Researcher: The target is an S-adenosyl-L-methionine methyltransferase from Pseudomonadota.

Target sequence: MSRLDSMRRRLSAQIDGLNWAAEQVQGIDGDVLELGLGNGRTYDHLREVLPERRIWVIDRVLQPHPSCVPPAENFLQGEADDMLATLAKTDAKCALAHYDFGFGVKDLDVAEGARLSPLIAALMVPGGLVVSQQPLVGLTQISGPDTIDPERYLFYRAP

Starting minibinder sequence: DEILVRALARHIAEAYKKNDEEFFGNYKNDKNFQEFAKAVKVLFDKHGGDSEKIFEEVKNDPELFALALRAGRAFLDVGRRLWDENN

Modeller: Every structure and every change in binding described here is computed, not measured.

Researcher: The first mutant is L76→M/D84→S. The binder's L76 rests on the target's F103, and D84 grazes the target's R41. What happens?

Modeller: It is a better predicted binder and becomes the parent sequence. M76 still rests on F103, while S84 brushes the target's G38 and N39. Flexible methionine may fit the ring better, or a small neutral residue may suit position 84, but the two effects can't be separated.

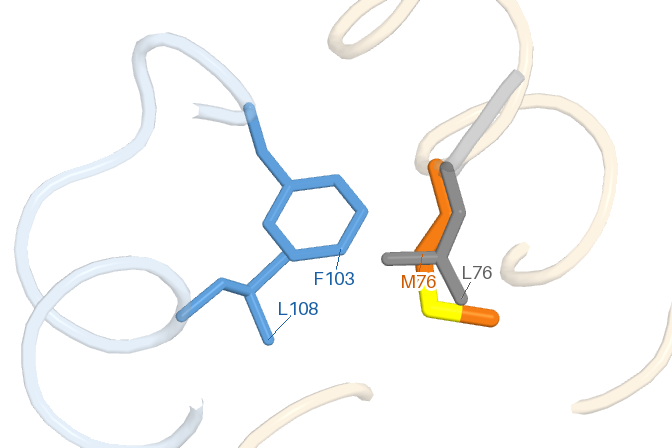
L76→M beside target F103 and L108, with the old side chain gray, the new one orange and target residues blue. In every panel, a dashed line is a polar contact in that particular model; the description keeps to bonds found in a majority of the models.

Researcher: What about I3→A/L4→M/N87→D? I3 lies against the target's D107 and L4 against its L108, while N87 skims its R10, Q14, D100 and Q133.

Modeller: The modelled interaction gets much weaker, so the parent stays. No reliable bound arrangement emerges. Alanine may remove useful packing, or the new acid may repel D100, but both are guesses.

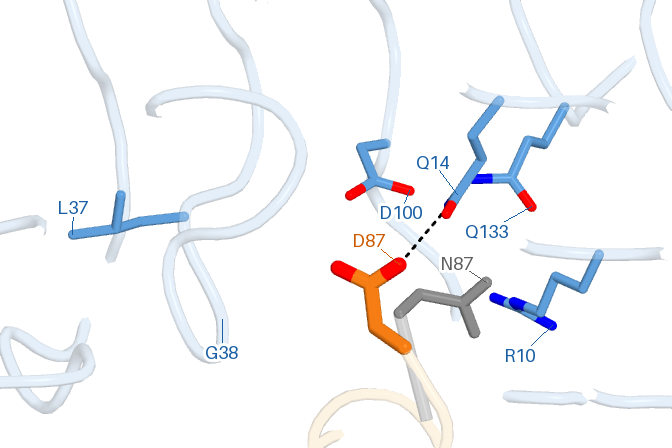
N87→D with target R10, Q14, D100 and Q133.

Researcher: Next is I3→Q/G79→K/R80→E. I3 contacts the target's D107, and G79 barely reaches its G102 and F103. R80 leans on target F103 and R60, close to the latter's positive charge.

Modeller: This mutant is predicted to bind more weakly and is set aside. E80 forms a salt bridge with R60, and K79 lies against target F103 and V105. However, Q3 only grazes target L108 and A111, and the binder's F75 loses V105. Lost packing, or lysine's charge on a hydrophobic patch, may outweigh the salt bridge.

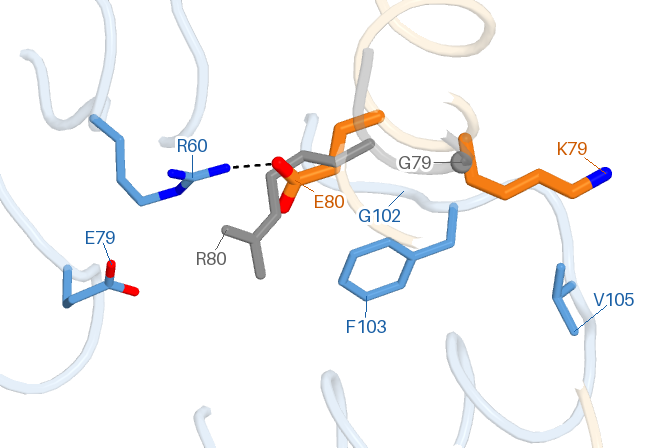
R80→E and G79→K with target R60, G102, F103 and V105.

Researcher: And L4→F/R80→Q/W83→F? L4 touches the target's L108, and R80 its R60 and F103. W83 hydrogen-bonds to the backbone of target D100 and covers F101, G102 and Q133.

Modeller: That gives a poorer predicted binder, and the parent is unchanged. F4 keeps L108, Q80 hydrogen-bonds to the D100 and G102 backbone, and the binder's D77 pairs with R60. F83 retains the packing but lacks tryptophan's ring NH, so that hydrogen bond disappears. This could be the cost, though the binder's I3 and F75 also lose contacts.

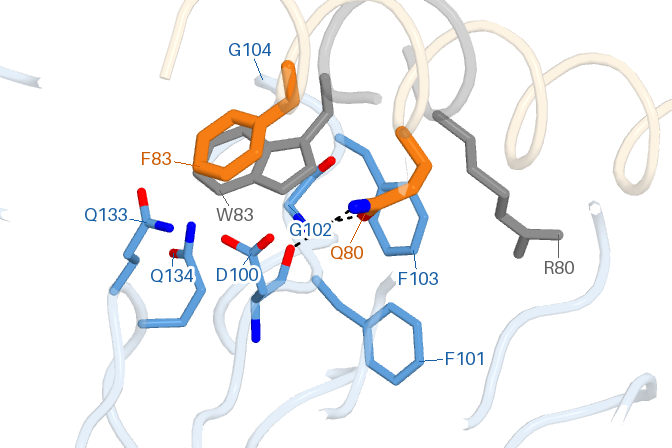
W83→F and R80→Q with target D100, F101, G102, F103 and Q133.

Researcher: What does G79→L do alone? The glycine makes only glancing contact with the target's G102 and F103.

Modeller: The modelled interaction gets stronger, and this is the new parent. L79 packs against target F103 and V105. The binder's A7 gains contact with target L108, while F75 gives up its packing on V105 and L108. Leucine probably fills a hydrophobic space that glycine leaves empty, and it also favors a helix more than glycine does.

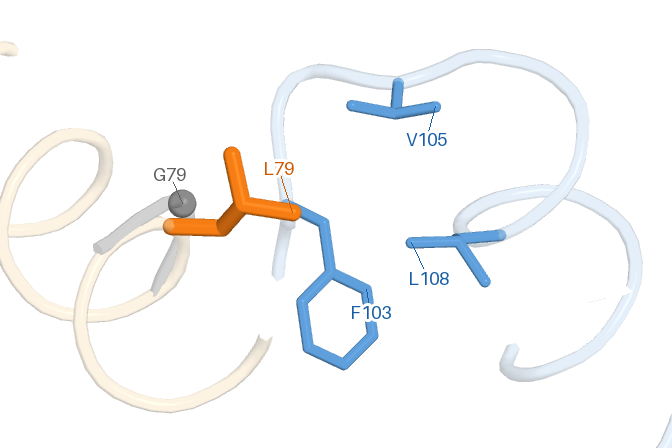
G79→L with target F103, V105 and L108.

Researcher: How about F24→W, in the binder's second helix? F24 has no lasting contact with the target.

Modeller: Predicted binding is about the same, so the parent keeps F24. Tryptophan doesn't engage the target either, which presumably explains why the larger ring adds nothing.

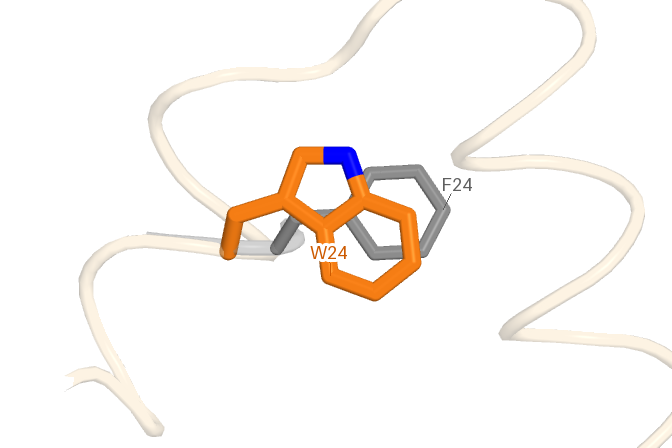
F24→W, with no target residue near enough to draw.

Researcher: Then L79→E, where the leucine sits against the target's F103 and V105?

Modeller: It is a much poorer predicted binder, and leucine stays. Glutamate reaches the same residues, but probably pays heavily for taking its charge out of water and onto a nonpolar surface. The binder's W83 also shifts, packing against target D100 and F103 but losing its backbone hydrogen bond. Touching the same residues need not mean suiting them.

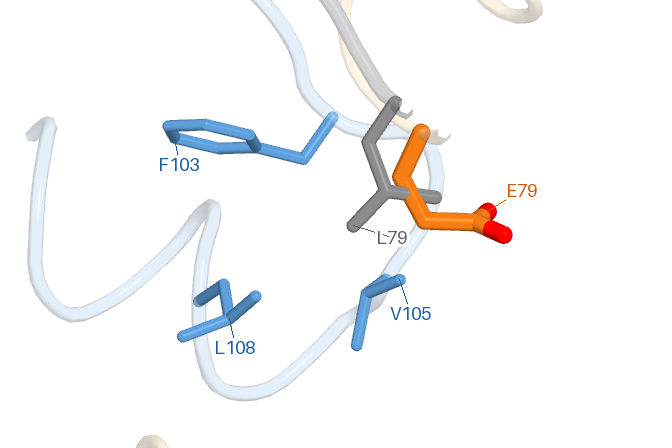
L79→E with target F103, V105 and L108.

Researcher: Consider M76→V/S84→F. M76 rests on the target's F103, and S84 just brushes its G38.

Modeller: The mutant is predicted to bind more weakly and isn't kept. V76 still meets F103, F84 presses against target G38 and N39, and the binder's R80 gains a salt bridge with the target's E79. The added contacts don't explain the loss. Valine is short and less suited to a helix, and phenylalanine may crowd the target's loop, so either could be responsible.

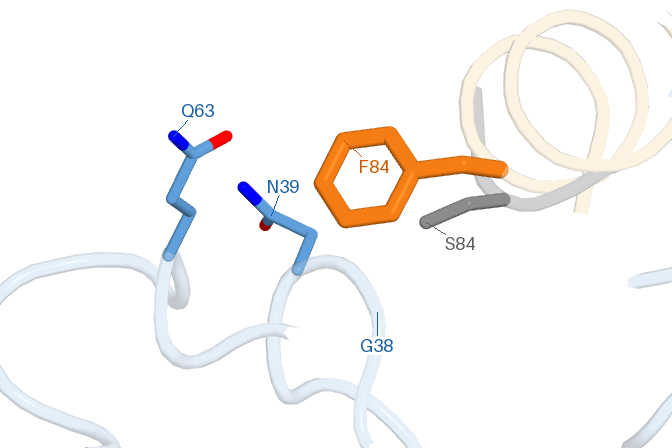
S84→F with target G38, N39 and Q63.

Researcher: What follows from L4→F/L79→T/R80→W? L4 contacts the target's L108, L79 its F103 and V105, and R80 its R60 and F103.

Modeller: The modelled interaction gets far weaker, and the parent stands. The complex is too uncertain to assign contacts. Threonine would give up much of leucine's hydrophobic reach, and the new aromatic rings may be hard to accommodate, but no single replacement can be blamed.

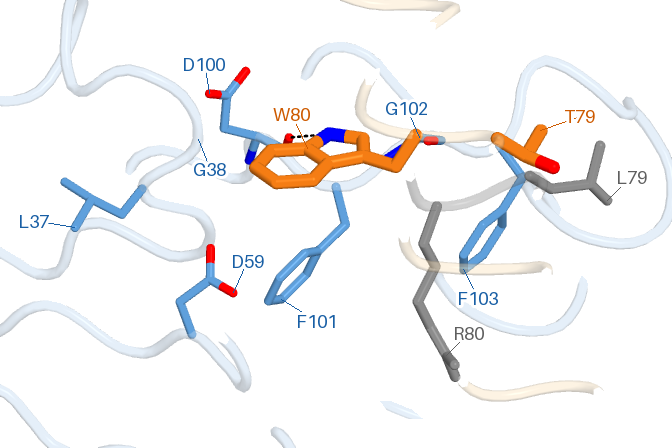
R80→W and L79→T with target D59, D100, F101, G102 and F103.

Researcher: And I3→V by itself? The isoleucine lies against the target's D107.

Modeller: Predicted binding hardly changes, and I3 remains. Valine preserves the D107 contact, suggesting that isoleucine's extra carbon contributes little.

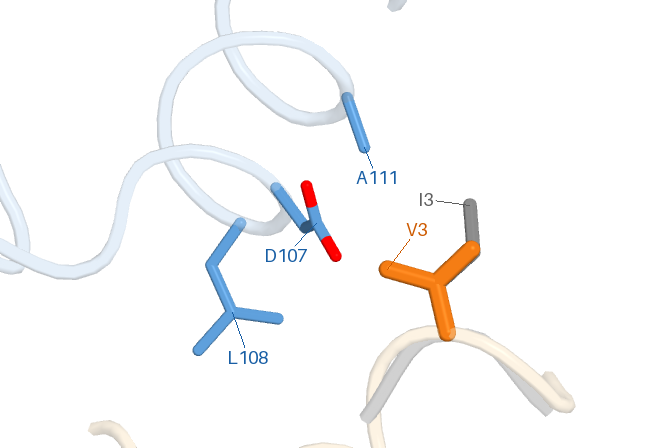
I3→V with target D107, L108 and A111.

Researcher: Next is E21→A/N29→D. Neither binder residue holds a steady contact with the target.

Modeller: The modelled interaction is essentially unchanged, so neither is adopted. A21 and D29 also stay clear of the target. Removing a negative charge at one site and adding it at another seems to matter little away from the interface.

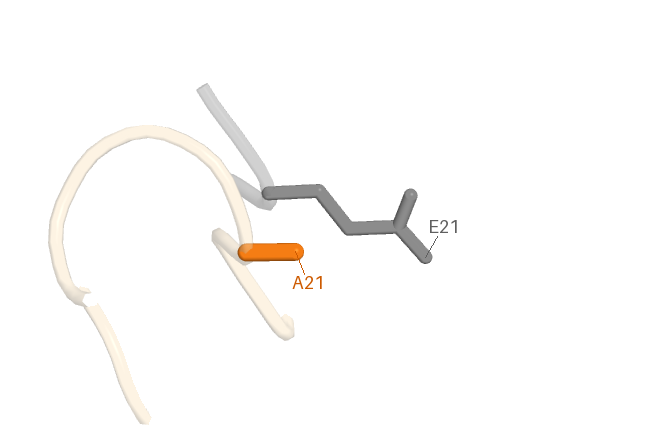
E21→A, with no target residue within drawing range.

Researcher: What about D1→G/R73→K/L82→Q? None of these binder residues touches the target consistently.

Modeller: This one is predicted to bind more tightly, and all three replacements enter the parent. The new residues make no steady target contact either, so the interface doesn't explain the gain. An indirect effect through the binder's charge or helices is possible, but it can't be assigned to any one replacement.

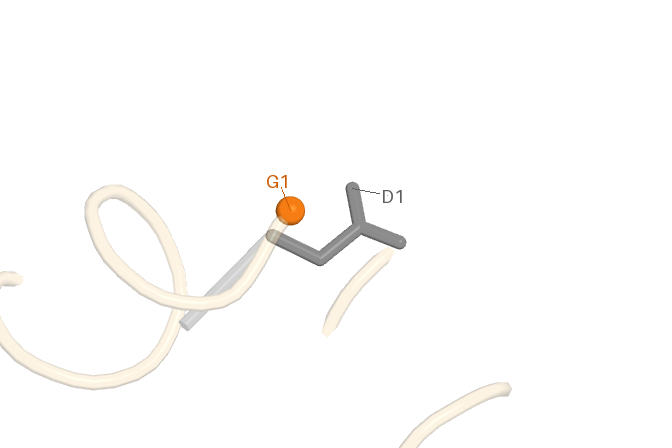
D1→G, with no target residue close enough to show.

Researcher: How does I3→L/H11→Y/D77→K fare? I3 meets the target's D107 and H11 its V105, while D77 has no stable partner on the target in this parent.

Modeller: It is a comparable predicted binder, and the parent is retained. L3 touches target D107 and L108, Y11 keeps V105, and K77 makes no lasting contact. These positions seem to tolerate some variation, although opposing effects could be cancelling.

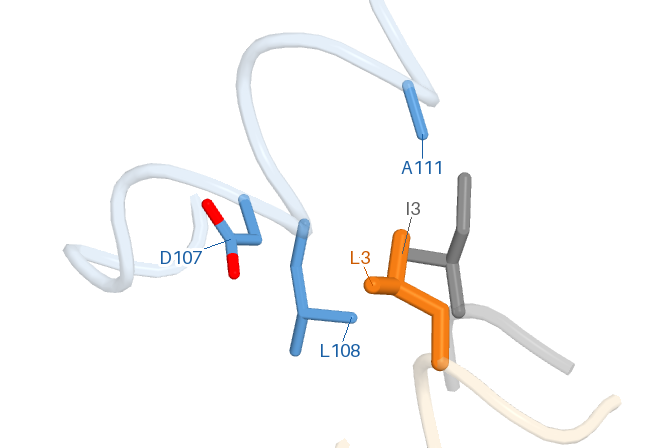
I3→L with target D107, L108 and A111.

Researcher: What happens with L79→F? The leucine packs against the target's F103 and V105.

Modeller: The mutant is predicted to bind far more weakly, so L79 stays. It has no dependable docked structure. Phenylalanine is hydrophobic too, but its broad, rigid ring may not fit. Taken with glycine and glutamate, this suggests that the site selects for shape and size as well as nonpolar character.

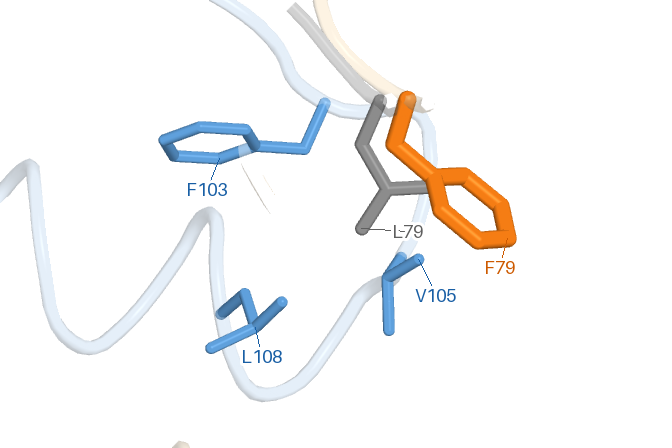
L79→F with target F103, V105 and L108.

Researcher: And I3→Q/F75→M/S84→L? I3 rests on the target's D107, F75 grazes its L108, and S84 grazes its G38.

Modeller: The modelled interaction gets much weaker, and the mutant is dropped. Q3 moves to target A111, M75 has no steady contact, and L84 presses on G38. The binder's A7 loses L108, while R80 leaves target R60 for a salt bridge with D59 and a hydrogen bond to the D100 backbone. The binder may be shifting, with new polar contacts failing to repay lost packing. Glutamine at 3 and bulk at 84 each recur in poorer predicted binders, but neither appears alone.

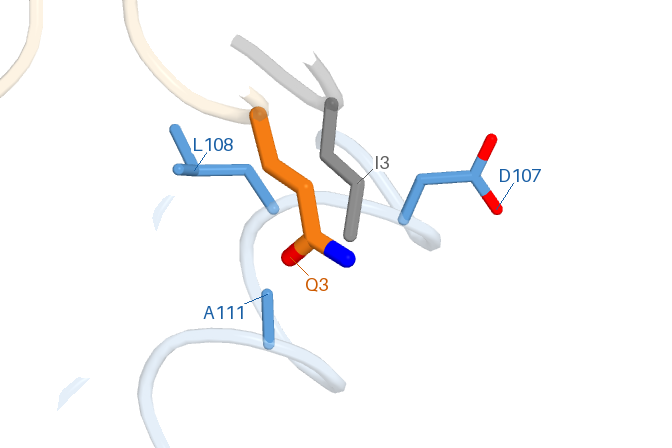
I3→Q with target D107, L108 and A111.

Researcher: Which design comes out best overall?

Modeller: The one carrying D1→G/R73→K/L76→M/G79→L/L82→Q/D84→S. It is a much better predicted binder than the start, and its interface is modelled with confidence.

Final sequence: GEILVRALARHIAEAYKKNDEEFFGNYKNDKNFQEFAKAVKVLFDKHGGDSEKIFEEVKNDPELFALALRAGKAFMDVLRRQWSENN

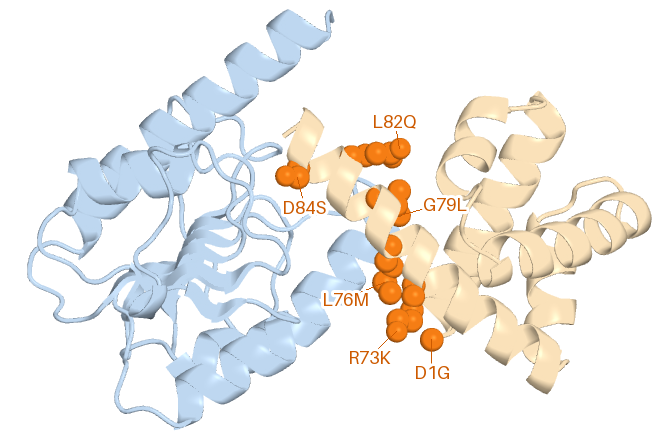
The final complex, with the target pale blue, the binder pale orange and the side chains that differ from the start as orange spheres.

Researcher: What does this target want from a binder?

Modeller: The predictions favor two helices covering the target's stretch from D100 to L108. In the binder's fifth helix, the clearest preference is for a medium-sized aliphatic side chain at 79, with leucine against target F103 and V105. Glycine there is less favorable, and glutamate and phenylalanine much less so.

Around it, M76 and R80 also pack on F103, with R80 retained despite the like charge of target R60. W83 covers target F101, G102 and G104 and hydrogen-bonds to the D100 backbone. A small residue seems to suit 84. These preferences are less certain, because they come from combined replacements.

In the first helix, the predictions favor keeping an aliphatic residue at 3 against target D107, with valine or leucine tolerated. L4 and A7 meet target L108, and H11 meets V105, where tyrosine also appears acceptable. They argue against charge or an aromatic ring at 79 and, more tentatively, against bulk at 84, glutamine at 3, or trading packing for a salt bridge.